The target is a bacterial PilZ domain-containing protein.

Target sequence: MAKKTVLTSAELAYINELVNGSPVESGELRSGFRVDGGEKANGLLLQLAAKANLTLEAELEDYCMSFPLQLNQDEFQAIQLQLAPPTIYERGPVLRAWRLHLDEPLPLLSNDGSETALSVHELSPNGLLVDTGPKRKAPKHLHLRLALPGEASLEIDAHRIRDAAGGMTAYEVEYPQDRDAERIRSYLYEQHQRLHPELQPELPTETLADTPEHS

Starting minibinder: GIIFKEKVGDVELVVYEDGNILDIVYEDKKLKIIIRLHVELEDEEFSEELIELILKIFFYYAGLFLKKILR

A model of the two together, with the target as the first chain:
Amino acid sequence: MAKKTVLTSAELAYINELVNGSPVESGELRSGFRVDGGEKANGLLLQLAAKANLTLEAELEDYCMSFPLQLNQDEFQAIQLQLAPPTIYERGPVLRAWRLHLDEPLPLLSNDGSETALSVHELSPNGLLVDTGPKRKAPKHLHLRLALPGEASLEIDAHRIRDAAGGMTAYEVEYPQDRDAERIRSYLYEQHQRLHPELQPELPTETLADTPEHS
Amino acid sequence: GIIFKEKVGDVELVVYEDGNILDIVYEDKKLKIIIRLHVELEDEEFSEELIELILKIFFYYAGLFLKKILR
Repeated sequence: MAKKTVLTSAELAYINELVNGSPVESGELRSGFRVDGGEKANGLLLQLAAKANLTLEAELEDYCMSFPLQLNQDEFQAIQLQLAPPTIYERGPVLRAWRLHLDEPLPLLSNDGSETALSVHELSPNGLLVDTGPKRKAPKHLHLRLALPGEASLEIDAHRIRDAAGGMTAYEVEYPQDRDAERIRSYLYEQHQRLHPELQPELPTETLADTPEHS
Repeated sequence: GIIFKEKVGDVELVVYEDGNILDIVYEDKKLKIIIRLHVELEDEEFSEELIELILKIFFYYAGLFLKKILR
């Protein structure tokens, strides 16, 4: 994409509005990107999607969020690009997926939906920290279901990586259904927003008690 | 490497050598924000119209993120 053309006047004006413009309304990041002009605009977006995969990354403080851009079609047949649920990484010497510590552990279920003695204490897109009990050998492989709060359970396939502190065991996890991997990323993103309200690009502006406004 | 850099105030646009990564970097004394668009190519060539579309997409999302975070 190297071009001899420097930023246009419109692009410079847009950048200047970023610094000095009105606050972003709640939900604007979820509304999606559209191009002016009906069928031609849709054709350009379709060509782009056929030729490329796009990922938007945002680095802020100790975190990096990587959002896939996906085509969606609204009820009026207009095509738009929207951000999909991101993978969240922690910055460090090695970039690694953020691990959610679960204040209330999530149960692992058998295929029939009954609870097992195993529970999940940390979760990431590809990892589980599992409590297998003090006198029980950690199974080498898990073929179970994970219960997310307020949702149907999802299937997991996991293999043991190592022993961890506190009598727990780390597993690498795969989700046989691609839709379930997206559910995990959505859950992790929601929990990250809850835990880090100051890093929430999609949340509405909140009133902070006893905090002065910044310019 | 980097083939283009331009700074407007606290915001810097960076284009990398193969053109498949674009950065907008905001940095002041307290805070550094990087918004990066990564374009993973399925084909080798883009028309001028598609390149312009990619830039519009990038500035749209970078703008929304920066406005949200800085406000």

All structures and binding effects here are computational predictions, not laboratory measurements.

## Mutant 1: position 48

Is Glu48 to Asn predicted to impair binding of the starting design, our baseline?

Result: Yes, predicted binding is impaired, and the mutation is dropped.

This residue in the binder's helix goes from grazing target Lys3 to grazing Met1. A negative charge disappears, but such faint contacts don't explain the loss.

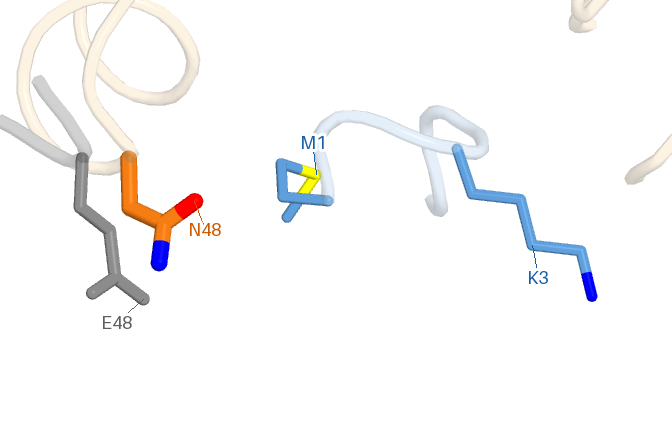
Glu48 to Asn near Met1 and Lys3, with the old side chain gray, the new one orange and target residues blue. Each close-up shows one of several predicted models, with close polar atoms joined by dashes; the discussion ignores those that don't recur across predictions.

## Mutant 2: position 59

Would Phe59 to Tyr be a predicted gain or loss for binding?

Result: Neither one. The baseline stays.

The helix's Phe59 rests against target Leu7, while Tyr meets Val19 as the binder repositions. Trading one hydrophobic partner for another may come out even.

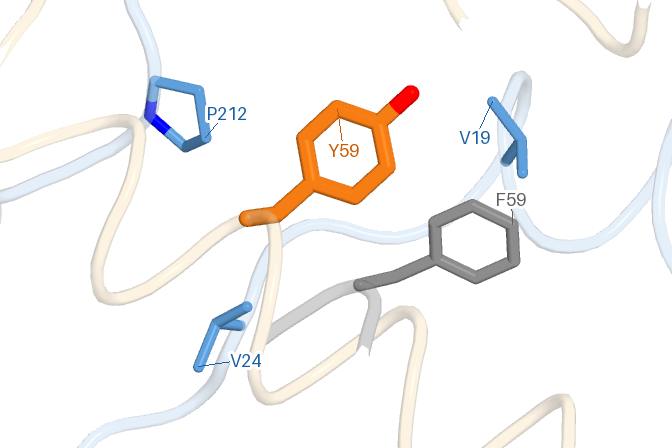
Phe59 to Tyr with target Val19, Val24 and Pro212, the old binder overlaid on the new pose.

## Mutant 3: positions 54 and 57

What's the verdict on Ile54 to Leu with Ile57 to Arg?

Result: Unfavourable, with far weaker predicted binding. Both are dropped.

Both sit in the helix. Leu54 keeps target Leu48 and adds Leu45. Arg57 keeps target Leu81 but loses Phe33, reaching Val35 and Leu208 instead, and the binder shifts. A charge among hydrophobic side chains is the likelier culprit, though neither mutation is tested alone.

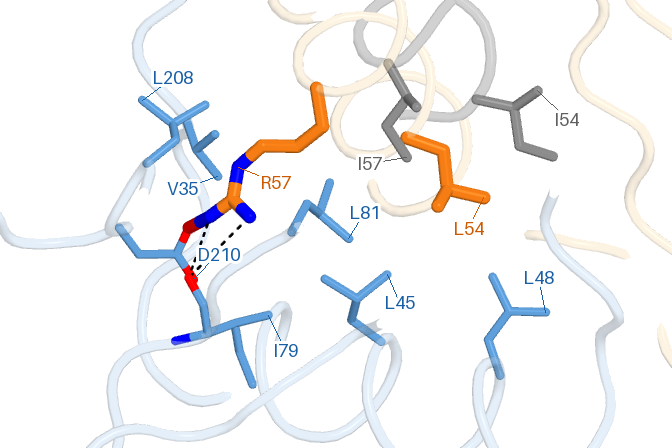
Ile54 to Leu and Ile57 to Arg among target Val35, Leu45, Leu48, Leu81 and Leu208.

## Mutant 4: positions 56 and 61

Do Lys56 to Ser and Tyr61 to Gly reduce the binder's predicted affinity?

Result: Yes, they reduce it sharply, and neither is kept.

In the helix, Lys56 leans on target Phe33, a contact Ser loses. Tyr61 nestles among target Phe33, Leu56, Leu69 and Leu83 and hydrogen-bonds to the backbone of Phe33 and Leu81. Gly only skims that pocket, and the binder moves. Emptying the pocket probably hurts most, but the pair cannot be separated.

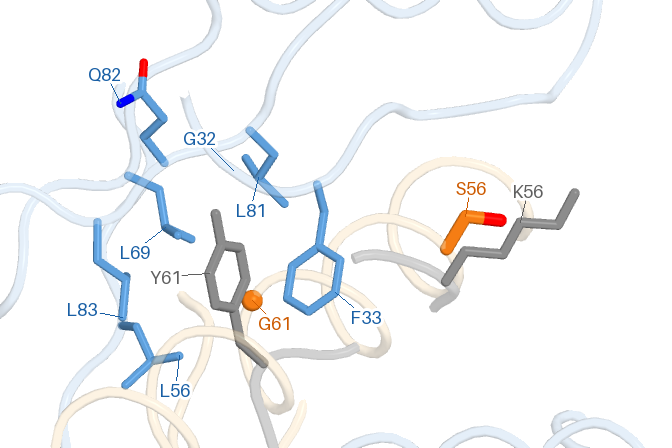
Lys56 to Ser and Tyr61 to Gly near target Phe33, Leu56, Leu69, Leu81 and Leu83.

## Mutant 5: position 38

Is His38 to Thr expected to impair binding?

Result: Yes, predicted binding suffers, so His stays.

The binder's fourth strand pairs with a target strand. His38 makes a backbone hydrogen bond with target Thr55, whereas Thr38 bonds with Asn53. The pairing may have slipped, and binder Leu50 also loses target Leu44 and Gln47.

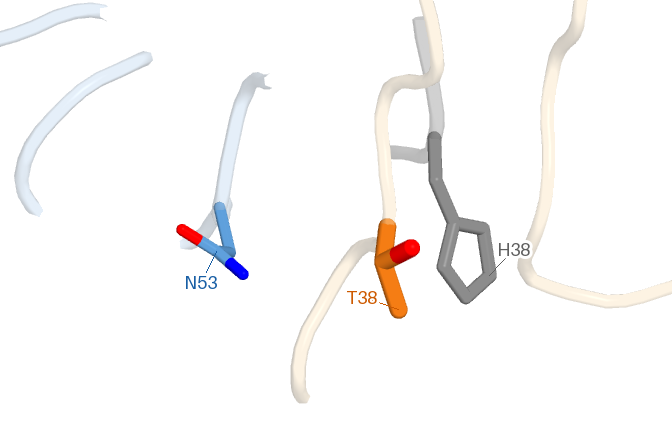
His38 to Thr beside target Asn53, with the old binder overlaid on the new pose.

## Mutant 6: positions 13 and 41

Would Leu13 to Phe plus Leu41 to Met be a gain or a loss?

Result: A predicted gain. This becomes the baseline.

Leu13, in the second strand, touches target Leu7, and Leu41, in the fourth, brushes Lys51. Neither replacement holds a lasting target contact here. The binder resettles, bringing its Leu37 against target Leu48, Leu55 against Leu7 and Lys56 against Glu11. Any benefit seems indirect and cannot be assigned to either mutation.

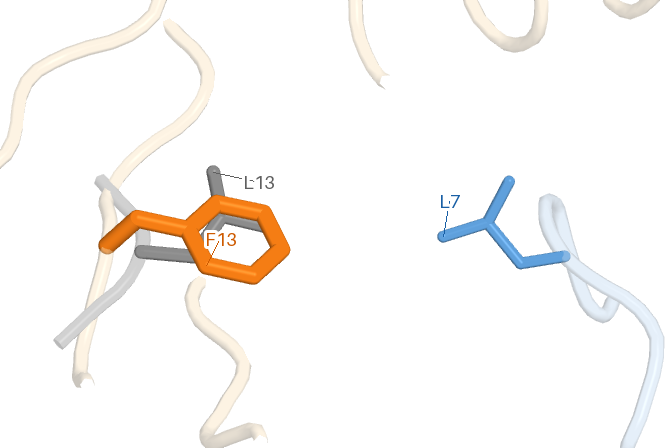
Leu13 to Phe, shown with target Leu7.

## Mutant 7: position 27

What's the verdict on Glu27 to Tyr?

Result: Favourable: predicted binding improves, and Tyr27 joins the baseline.

Neither residue at this third-strand position engages the target, so direct contacts don't explain the gain. Tyr suits strands and may steady the fold. The binder also moves: its Phe4 leaves target Val6 for Leu7 and Leu12, and its Val8 meets Val19.

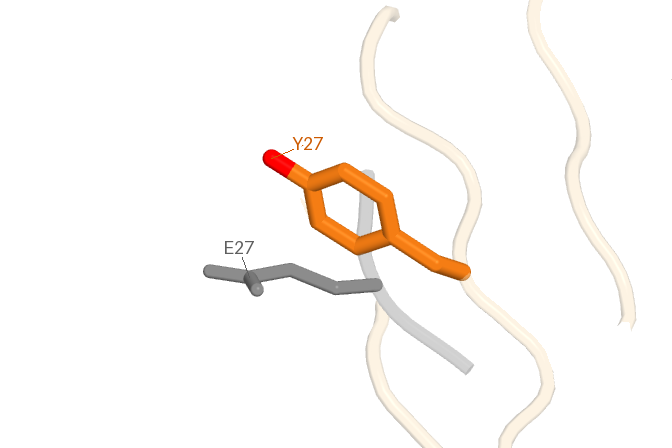
Glu27 to Tyr, with no target residue close enough to draw.

## Mutant 8: position 52

Does Glu52 to Leu reduce predicted affinity?

Result: No, it leaves it about as is. Glu stays.

The helix's Glu52 lies just within reach of target Val6 and Glu11. Leu removes a charge near another acid and settles against Val6, but this contact appears too peripheral to matter.

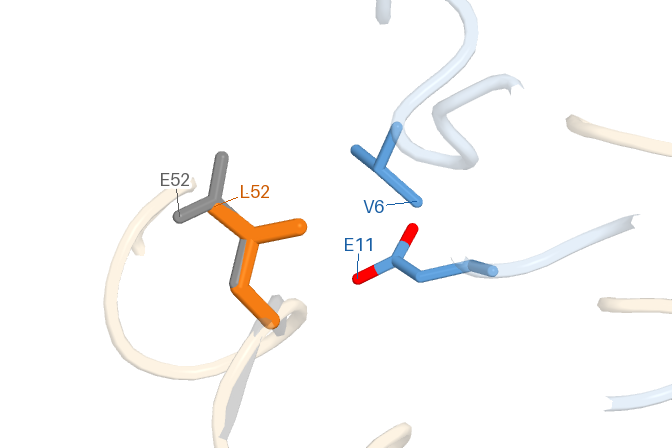
Glu52 to Leu near target Val6 and Glu11.

## Mutant 9: positions 42, 48 and 52

Do Glu42 to Lys, Glu48 to Asn and Glu52 to Leu together impair binding?

Result: No; predicted binding is left intact. The baseline is unchanged.

In the loop before the helix, Lys42 preserves the backbone bond to target Lys51 and adds a hydrogen bond to Ala50's backbone. Asn48 and Leu52 firm up faint contacts with target Val6 and Glu11, respectively. Extra contact evidently need not mean a better design.

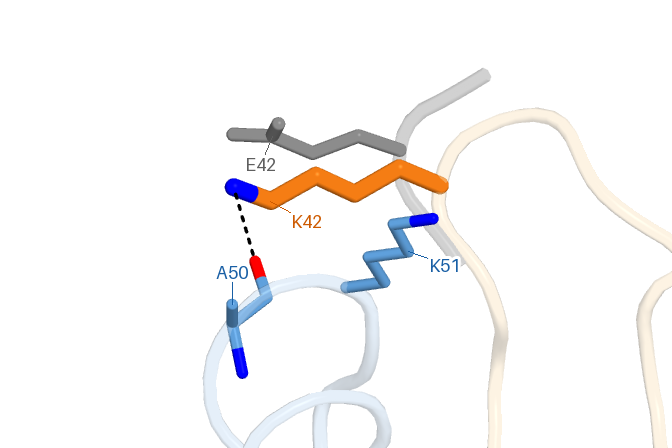
Glu42 to Lys beside target Ala50 and Lys51.

## Mutant 10: position 48 again

On the current baseline, would Glu48 to Asn alone be a gain or a loss?

Result: Neither, by prediction, and it is not adopted.

Glu48 skims target Lys4, Thr5 and Val6; Asn skims only Lys4. The same mutation hurt the starting design, so its effect seems to depend on the surrounding sequence and pose.

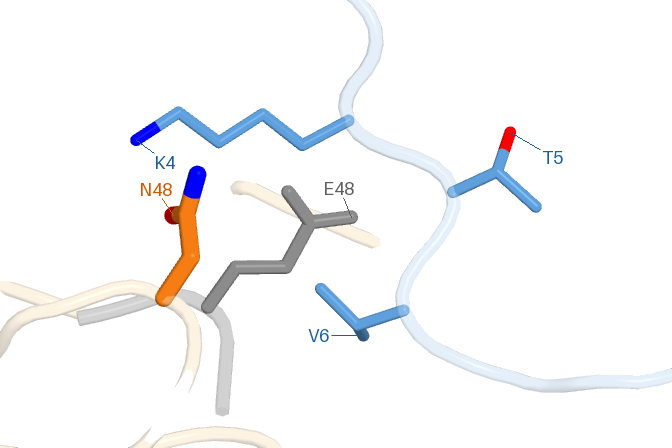
Glu48 to Asn near target Lys4, Thr5 and Val6.

## Mutant 11: positions 40, 55 and 68

What's the verdict on Glu40 to Arg, Leu55 to Met and Lys68 to Gly?

Result: Neutral. Predicted binding is essentially unchanged, and none is kept.

Arg40 retains the strand's backbone bond to target Asn53, which needs no particular side chain. In the helix, Met55 takes over Leu's hydrophobic contact with target Leu7, and position 68 only grazes the target around Gln200 either way. These preserved roles may explain the tie.

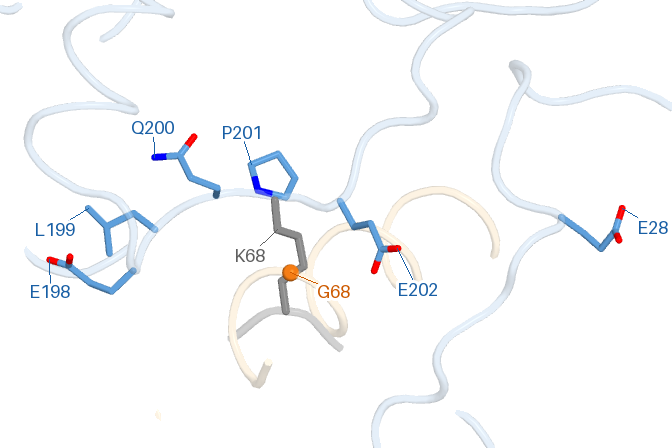
Lys68 to Gly near target Glu198, Gln200, Pro201 and Glu202.

## Mutant 12: positions 48, 65 and 69

Do Glu48 to Asn, Phe65 to Trp and Ile69 to Leu reduce predicted affinity?

Result: No, they raise it. All three enter the baseline.

Near the helix's end, Trp65 keeps Phe's contacts with target Leu56, Ala58 and Phe67, trades Leu60 for Pro201, and hydrogen-bonds to Leu199's backbone, which Phe's ring cannot do. Leu69 meets target Leu60 as Ile did, and Asn48 remains marginal. Elsewhere, binder Arg36 gains a salt bridge to target Glu59. Trp is a plausible driver, but is never tested alone.

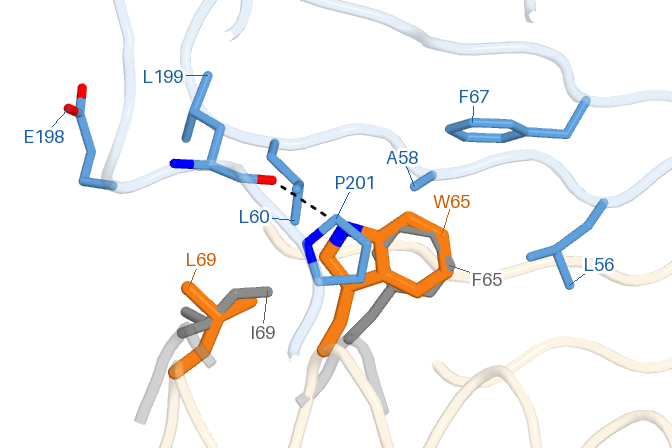
Phe65 to Trp and Ile69 to Leu among target Leu56, Ala58, Leu60, Phe67, Leu199 and Pro201.

## Mutant 13: positions 26 and 68

Do Tyr26 to Leu and Lys68 to His impair binding?

Result: No; predicted binding holds about level. The baseline stands.

The third strand gives up only a slight touch on target Val19. His68 keeps Lys's hydrogen bonds to the backbone of target Pro197 and Gln200, while its packing moves from Glu198 and Glu202 to Gln200 and Pro201. With Gly also tolerated earlier, position 68 looks permissive.

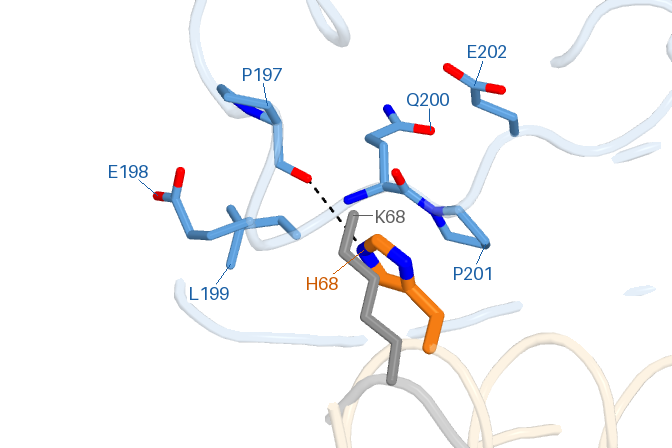
Lys68 to His along target Pro197 through Glu202.

## Mutant 14: positions 36, 37 and 40

Would Arg36 to Glu, Leu37 to Tyr and Glu40 to Ser be a gain or a loss?

Result: A large predicted loss. All are discarded.

No reliable bound structure emerges, so only the old contacts can guide us. In the pairing strand, Arg36 forms salt bridges with target Glu57 and Glu59, Leu37 rests on Leu56, and Glu40 bonds to Asn53's backbone. Glu36 could repel those acids and Tyr37 could crowd the interface, but individual blame is uncertain.

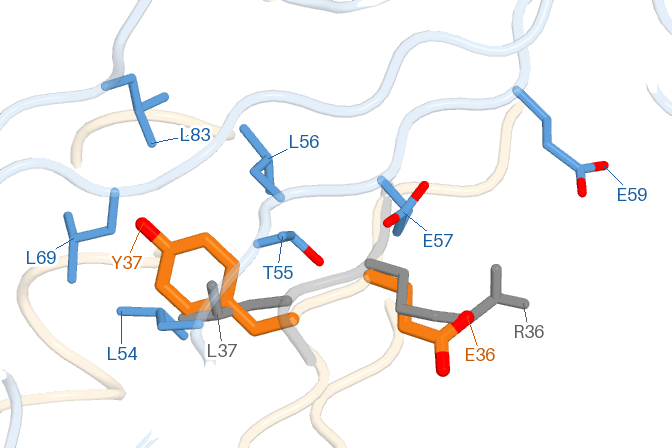
Arg36 to Glu and Leu37 to Tyr, with target Leu56, Glu57 and Glu59.

## Mutant 15: positions 4, 64 and 70

What's the verdict on Phe4 to Tyr, Leu64 to Ile and Leu70 to Phe?

Result: Unfavourable, with weaker predicted binding. None is kept.

In the first strand, Tyr4 retains target Leu7 and Leu12. In the helix, Ile64 loses the backbone bond to target Glu202 and swaps Leu203 for Pro204, while position 70 goes from brushing Val19 to brushing Gly21. Binder Leu53 and Tyr61 both lose target Phe33, which may explain the decline, whichever mutation causes it.

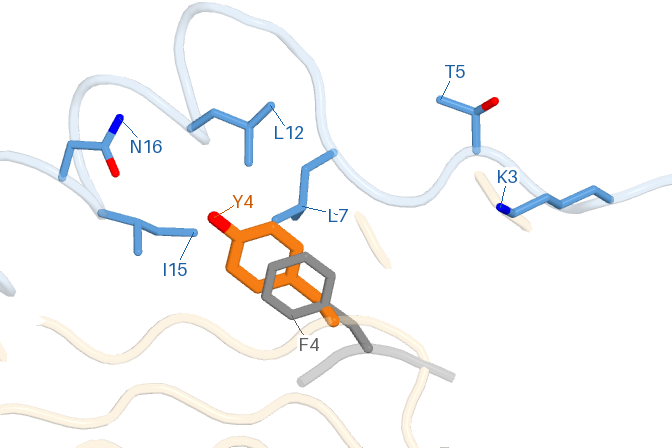
Phe4 to Tyr near target Leu7, Leu12 and Ile15.

## What this target wants

The best design is mutant 12, predicted to bind far better than the start, with a confidently modelled interface. It carries Leu13 to Phe, Glu27 to Tyr, Leu41 to Met, Glu48 to Asn, Phe65 to Trp and Ile69 to Leu.

Final sequence: GIIFKEKVGDVEFVVYEDGNILDIVYYDKKLKIIIRLHVEMEDEEFSNELIELILKIFFYYAGLWLKKLLR

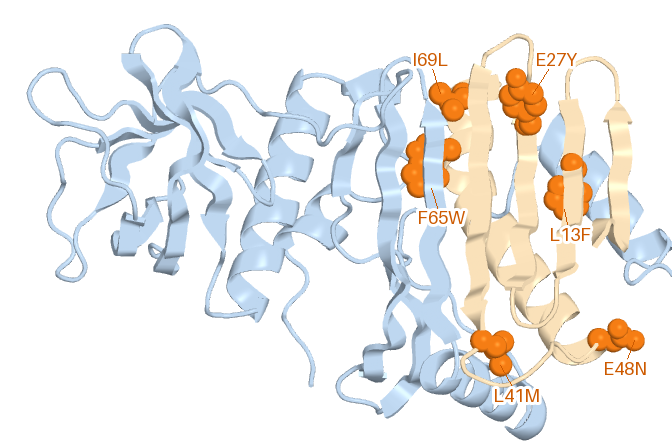
The final complex, with the target pale blue, the binder pale orange and side chains that differ from the start as orange spheres.

The predictions favour a binder strand, running from residue 34 into the loop at 42, paired backbone to backbone with target Lys51 through Glu59. Along it, they favour Arg36 facing the target's acids, Leu at 37 and His over Thr at 38.

They also favour a hydrophobic helix face: aliphatic side chains at 50, 53, 54 and 57 against target Phe33, Leu44, Leu45, Leu48 and Leu81, and large aromatics able to hydrogen-bond to the target's backbone at 61 and 65. Binder Phe4, Phe13, Leu55 and Phe59 cover the target's N-terminal hydrophobic patch.

Binder positions 42, 52 and 68 look flexible, while residues away from the interface, such as 27, can still matter. Judging from the combined mutants, avoid a charge at 57, a tiny residue at 61, an acid at 36 and changes that pull the helix off target Phe33.